A binder for this site on the HPt domain-containing protein from Flavobacteriia faced a mixed chemical surface. The target's helices presented aliphatic and aromatic side chains alongside acidic and basic ones, so nonpolar surface had to be covered without stranding charged groups away from water. A ranked series of variants of a 67-residue minibinder sampled this problem, each made from the best design so far. All structures and binding outcomes described here were computed, and none was measured.

Target sequence: MEQPNLSLIKEIAGNDEDFQNSIFSILKKEFPIERDLYMENFGAQDLEKAADDVHKLKHKISLLGLPKGFEIATKYEKELRASNTELHDNFVEILNKIHVYLNN

Starting binder sequence: MTFMEKMTEAFLDFLKSQAEKYFGSLGIDVDKMTDKELFNAVTAADPSVYRIYKRLKKFLDQLKASQ

Modelled complex:
Amino acid sequence: MEQPNLSLIKEIAGNDEDFQNSIFSILKKEFPIERDLYMENFGAQDLEKAADDVHKLKHKISLLGLPKGFEIATKYEKELRASNTELHDNFVEILNKIHVYLNN
Amino acid sequence: MTFMEKMTEAFLDFLKSQAEKYFGSLGIDVDKMTDKELFNAVTAADPSVYRIYKRLKKFLDQLKASQ
């Protein structure tokens, strides 16, 4: 089972810790806001807005080294725009892993 | 601002910090340099910054293609 990690951030930034930290800071600031918006829009059954939130979150899922999570998010975004919510629990599980990771 | 725009902005801020590192003691006003001037000067001084750019662009291009 894959877990969030810094492998891709380090691949992009090389040995530059300042740039690594800048990227990580963006993730720490934005992820909780976008996660809360997703939960709010999904709970209100605004599935088109929820899909927009999934779209934003999948970029962060990818950057945090979760290629399978990115595949699920990509499929889920498309399904949400067709009013299919079957992947919601799987998506929330991915978000929870990231939440834990960013708050350690 | 989009996530990709924020990533681009972070790279430009990184370029400015590298330019201060390499050129600040020379009396060059980094804040008056255009983004193109910053990129060309910094990547010429430090090829590892060019490699960071290429890898970031590859990642952002992959995100754009997934839309």

In the starting model, the binder met the target through Phe3, Lys6, Met7, Phe11 and Phe14 of helix 1, through Ile52, Arg55, Leu56, Phe59 and Leu63 of helix 3, and through its terminal Gln67.

## Ser66 to Tyr

Binder Ser66, near the end of helix 3, only grazed target Lys58 and Phe70. The predicted effect of changing it to Tyr was neutral, and Ser was retained. The ring packed against target Phe70, but this peripheral contact apparently added little.

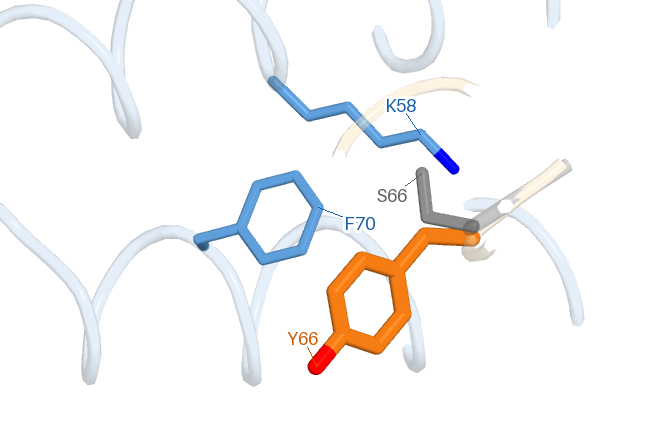
Binder Ser66 to Tyr, with the old side chain in gray, the new one in orange, and target Lys58 and Phe70 in blue. The close-ups each come from a single predicted structure, whose polar contacts are dashed; the text goes by what most predictions agree on, which may be fewer bonds.

## Phe59 to Ala

Binder Phe59, on helix 3, lay against target Leu8, Ile12 and Leu63. Modeling suggested that, upon its change to Ala, the binder lost much of its affinity, and the variant was set aside. No reliable bound arrangement emerged, probably because a methyl group could not cover the aliphatic patch that the ring had occupied.

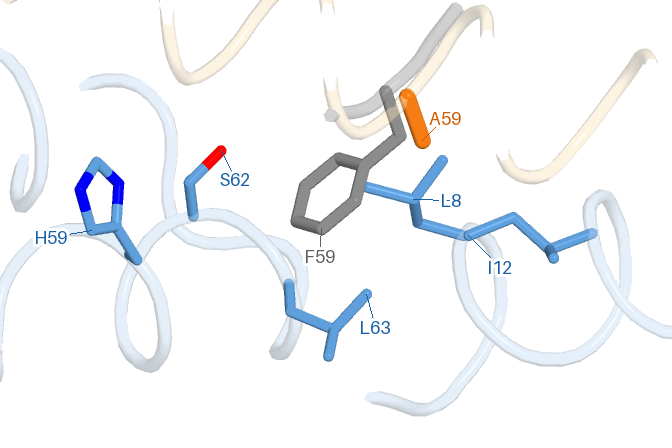
Binder Phe59 to Ala, with target Leu8, Ile12, His59, Ser62 and Leu63.

## Ser66 to Asp

Binder Ser66, with its marginal approach to target Lys58 and Phe70, was next changed to Asp. Introducing Asp raised the predicted affinity, and this variant became the best design so far. Asp66 formed a salt bridge with target Lys58 and a hydrogen bond to target His59. These interactions presumably outweighed the loss of a hydrogen bond from binder Arg55 to the backbone of target Ile12.

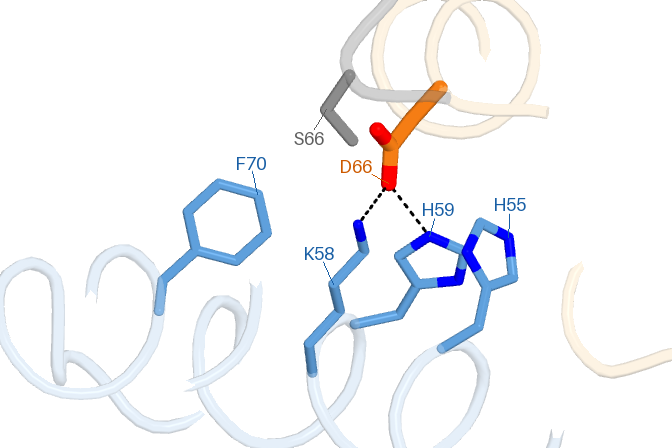
Binder Ser66 to Asp, with target His55, Lys58, His59 and Phe70.

## Lys6 to Arg

On helix 1, binder Lys6 rested against target Ile26 and Glu30 and formed a salt bridge with the latter. In silico, the affinity of the Lys6 to Arg variant was on par with the best design so far, so Lys stayed. Arg kept the same contacts, suggesting that either cation served. The hydrogen bond from binder Arg55 to the target Ile12 backbone returned without evident benefit.

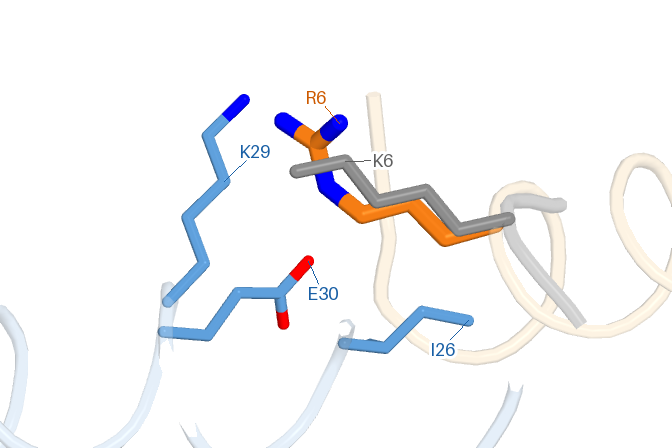
Binder Lys6 to Arg, with target Ile26, Lys29 and Glu30.

## Ala10 to Ile

Binder Ala10, on helix 1, lay just within reach of target Phe19, Ser22 and Ile26. The Ala10 to Ile variant was predicted to be a weaker binder and was not kept. Ile packed against those same residues, but binder Asp66 lost its hydrogen bond to target His59. The branched side chain may have shifted the binder enough to disturb a distant interaction.

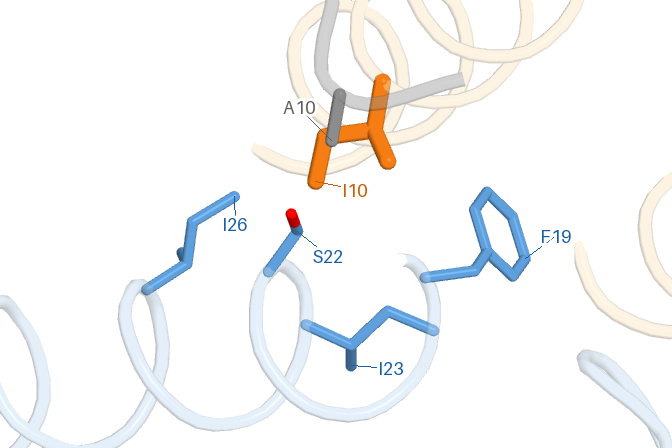
Binder Ala10 to Ile, with target Phe19, Ser22, Ile23 and Ile26.

## Phe11 to Ala

Binder Phe11, also on helix 1, contacted target Phe19. With Ala in its place, the binder was expected to bind worse, and Phe was retained. Ala still reached target Phe19, and binder Asp66 gained packing against target His59, so the pattern of contacts alone did not explain the decline. The smaller side chain probably buried less of the target's aromatic ring.

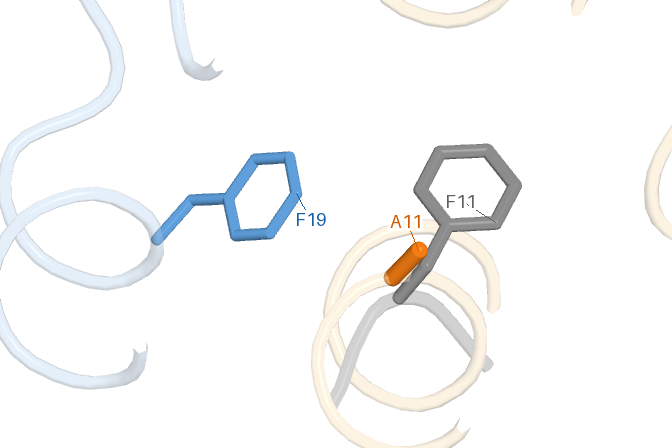
Binder Phe11 to Ala, with target Phe19.

## Leu56 to Lys

Binder Leu56, on helix 3, sat against target Ile12 and was changed to Lys. The computed effect on binding was strongly unfavorable, and the change was dropped. The variant could not be placed on the target with confidence. A likely cause was the cost of removing water from a charged amine beside a nonpolar surface.

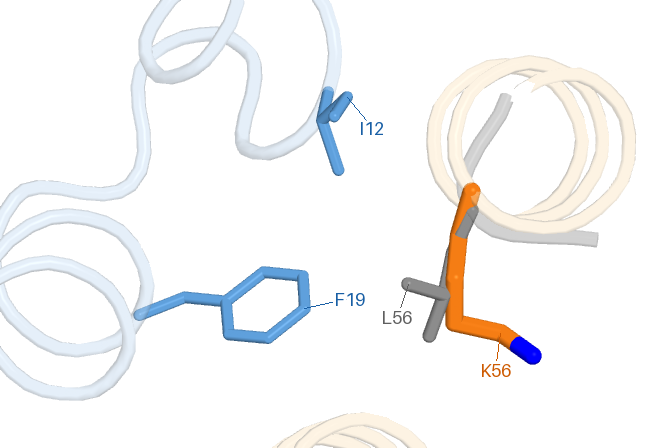
Binder Leu56 to Lys, with target Ile12 and Phe19.

## Gln18 to Met

Binder Gln18, on helix 1, made only glancing contact with Asp16 in a target loop. Modeling suggested that, upon its change to Met, the binder retained its affinity, and the best design so far stood. Met likewise scarcely reached target Asp16, so neither side chain seemed to contribute much in this design.

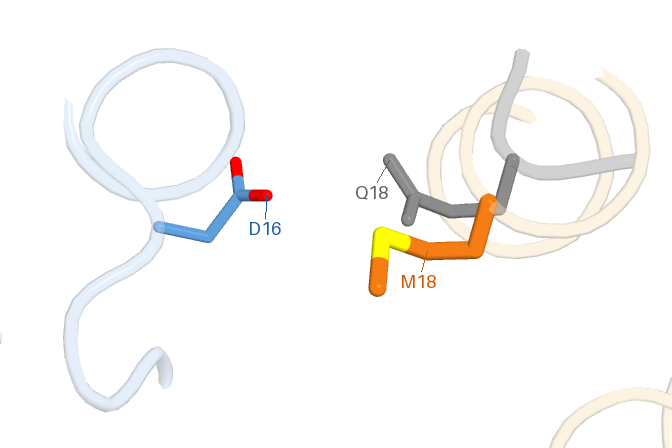
Binder Gln18 to Met, with target Asp16.

## Met7 to Ser

Binder Met7, on helix 1, packed against target Ile23. Introducing Ser there sharply lowered the predicted affinity, and Met was kept. The modeled complex was too uncertain for new contacts to be assigned. Short and polar, Ser presumably could not replace the flexible nonpolar chain that had reached the target helix.

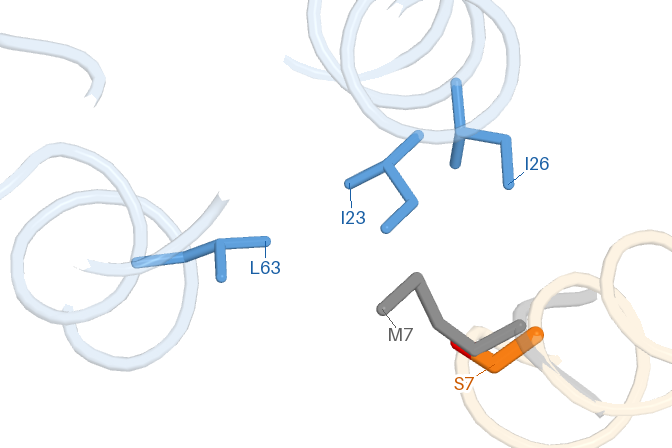
Binder Met7 to Ser, superimposed on the earlier design's pose, with target Ile23, Ile26 and Leu63.

## Asp66 to Asn

Binder Asp66, salt-bridged to target Lys58 and hydrogen-bonded to target His59, was changed to Asn. In silico, affinity declined relative to the best design so far, which kept Asp. Asn lost both interactions and merely brushed target Lys58 and Phe70, although binder Arg55 regained its hydrogen bond to the target Ile12 backbone. Because Asn resembles Asp in size, and uncharged Ser and Tyr also fell short, the negative charge was the likely source of the advantage.

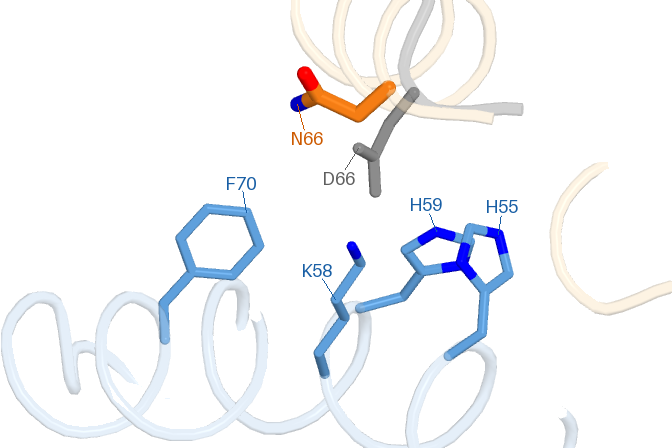
Binder Asp66 to Asn, with target His55, Lys58, His59 and Phe70.

## Phe3 to Ala

Near the start of helix 1, binder Phe3 nestled among target Ile26, Leu27, Lys60 and Leu63. The Phe3 to Ala variant was predicted to be a far weaker binder and was discarded. It yielded no dependable binding geometry, consistent with the ring having anchored helix 1 among the target's side chains.

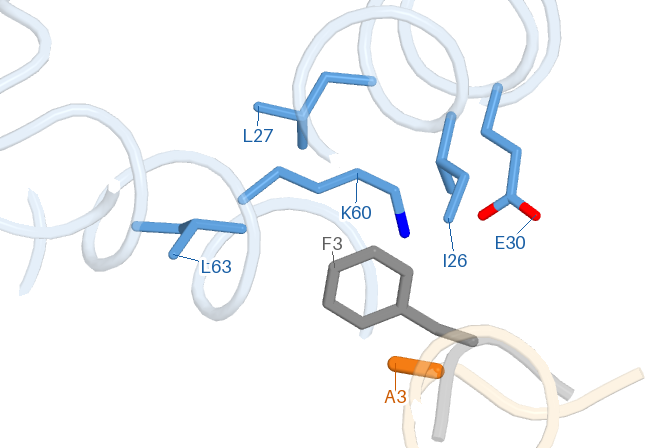
Binder Phe3 to Ala, superimposed on the earlier design's pose, with target Ile26, Leu27, Glu30, Lys60 and Leu63.

## Leu63 to Ile

The binder's own Leu63, on helix 3, lay against target His59. With Ile in its place, the binder was expected to bind better, and the change was carried forward alongside Asp66. Ile kept the contact with target His59, and binder Asp66 now packed against that histidine too. Moving the branch closer to the backbone may have let this end of the helix fit more snugly.

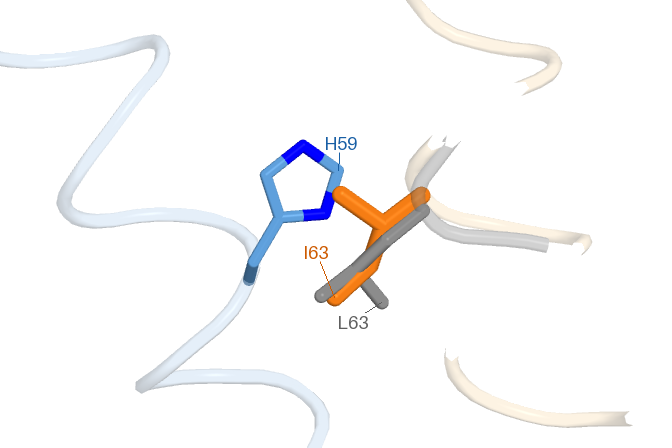
Binder Leu63 to Ile, with target His59.

## Phe59 to Ala alongside Ile63 and Asp66

In the updated binder, Phe59 still covered target Leu8, Ile12 and Leu63, and it was again changed to Ala. The predicted effect on binding was highly unfavorable, so Phe remained. Ala made only a faint contact with target Ile12. The gains farther along helix 3 apparently could not compensate for uncovering this patch.

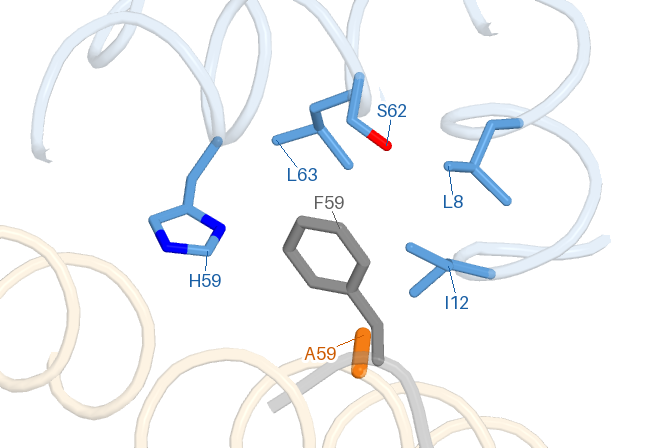
Binder Phe59 to Ala, with target Leu8, Ile12, His59, Ser62 and Leu63.

## Phe59 to Lys

Binder Phe59 was then changed to Lys, opposite the same target Leu8, Ile12 and Leu63. Modeling suggested a large loss of affinity, and the variant was rejected. Lys packed against target Ile12 and Leu63 and hydrogen-bonded to target Ser62, but no longer reached target Leu8. Binder Arg55 also gained a hydrogen bond to the target Glu11 backbone. Together with the Ala variants, this implied a need for nonpolar bulk that new hydrogen bonds could not replace.

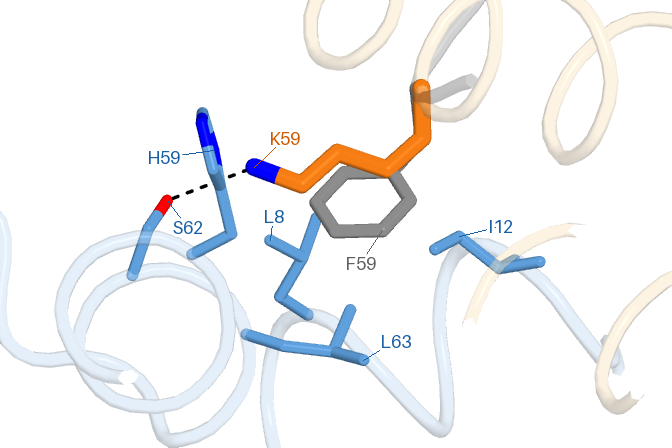
Binder Phe59 to Lys, with target Leu8, Ile12, His59, Ser62 and Leu63.

## Ile63 to Trp

Binder Ile63 contacted target His59. Introducing Trp at this position greatly lowered the predicted affinity, and Ile was retained. Trp still lay against target His59, and binder Arg55 gained a hydrogen bond to the target Glu11 backbone, but binder Phe3 lost contact with target Leu27. The indole may have been too large for a space suited to Leu or Ile, disturbing the seating of helix 1.

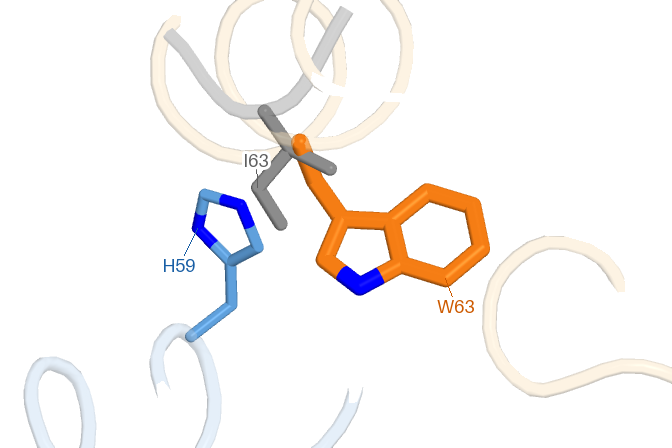
Binder Ile63 to Trp, with target His59.

## Leu56 to Phe

Binder Leu56, in contact with target Ile12, was changed to Phe. In silico, affinity improved over the best design so far, and the variant took its place. The ring packed against target Phe19 instead of Ile12. Elsewhere, binder Ala10 gained packing against target Phe19, binder Ile52 reached target Gly14, and binder Asp66 formed a backbone hydrogen bond with target His55. Given the result with Lys, the position seemed to favor nonpolar side chains, with an aromatic ring perhaps settling the wider interface.

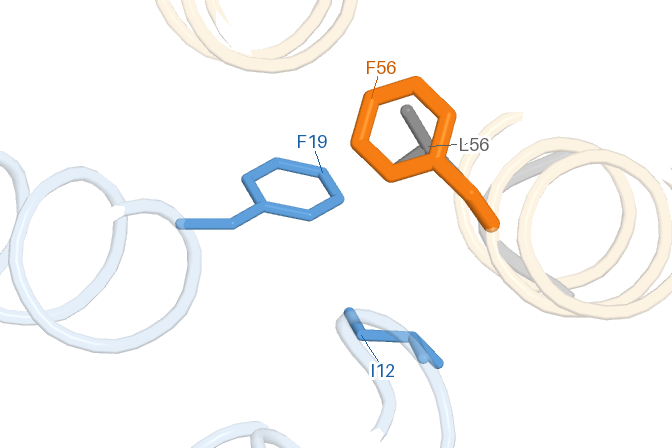
Binder Leu56 to Phe, with target Ile12 and Phe19.

## Phe3 to Tyr

Binder Phe3 now touched target Ile26, Leu27, Glu30 and Lys60. The Phe3 to Tyr variant was predicted to be a much weaker binder, and Phe stayed. Tyr kept target Ile26 and Lys60 but lost Leu27 and Glu30, while binder Ala10 no longer packed against target Phe19. Where Ala had probably left the site unfilled, the added hydroxyl may have crowded it or been costly to bury.

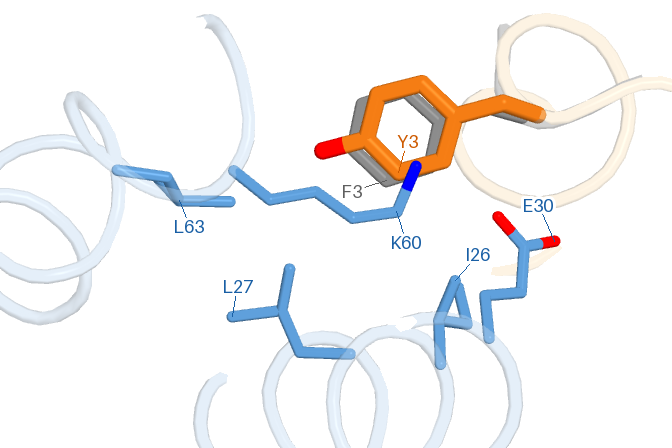
Binder Phe3 to Tyr, with target Ile26, Leu27, Glu30, Lys60 and Leu63.

## The resulting design and the target's preferences

The best design overall combined Ser66 to Asp, Leu63 to Ile and Leu56 to Phe. It was predicted to bind far better than the starting design, and its interface was modeled with confidence.

Final binder sequence: MTFMEKMTEAFLDFLKSQAEKYFGSLGIDVDKMTDKELFNAVTAADPSVYRIYKRFKKFLDQIKADQ

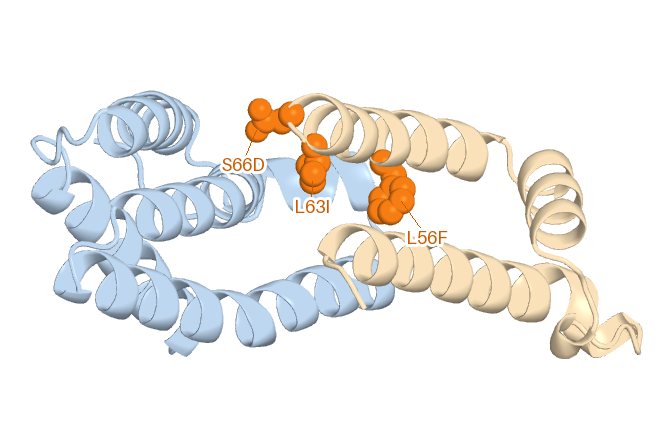
The final complex, with the target in pale blue, the binder in pale orange, and side chains that differ from the start as orange spheres.

The predictions favored a nonpolar core shared between binder helices 1 and 3. On helix 1, they favored Phe3 against target Ile26, Leu27 and Lys60, a long nonpolar Met7 against target Ile23, and Phe11 against target Phe19. On helix 3, they favored Phe59 over target Leu8, Ile12 and Leu63, an aromatic Phe56 beside target Phe19, and a compact Ile63 against target His59. Around this core, they favored an acidic binder residue 66 opposite target Lys58, and accepted either Lys or Arg at binder position 6 opposite target Glu30.

The predictions argued against shrinking binder positions 3, 7, 11 or 59, placing Lys at 56 or 59, adding a hydroxyl to the ring at 3, and enlarging position 10 to Ile or 63 to Trp. Extra contacts alone did not ensure better predicted binding. The favored binder fitted closely sized nonpolar side chains to the target's hydrophobic surface and kept complementary charges at its edge.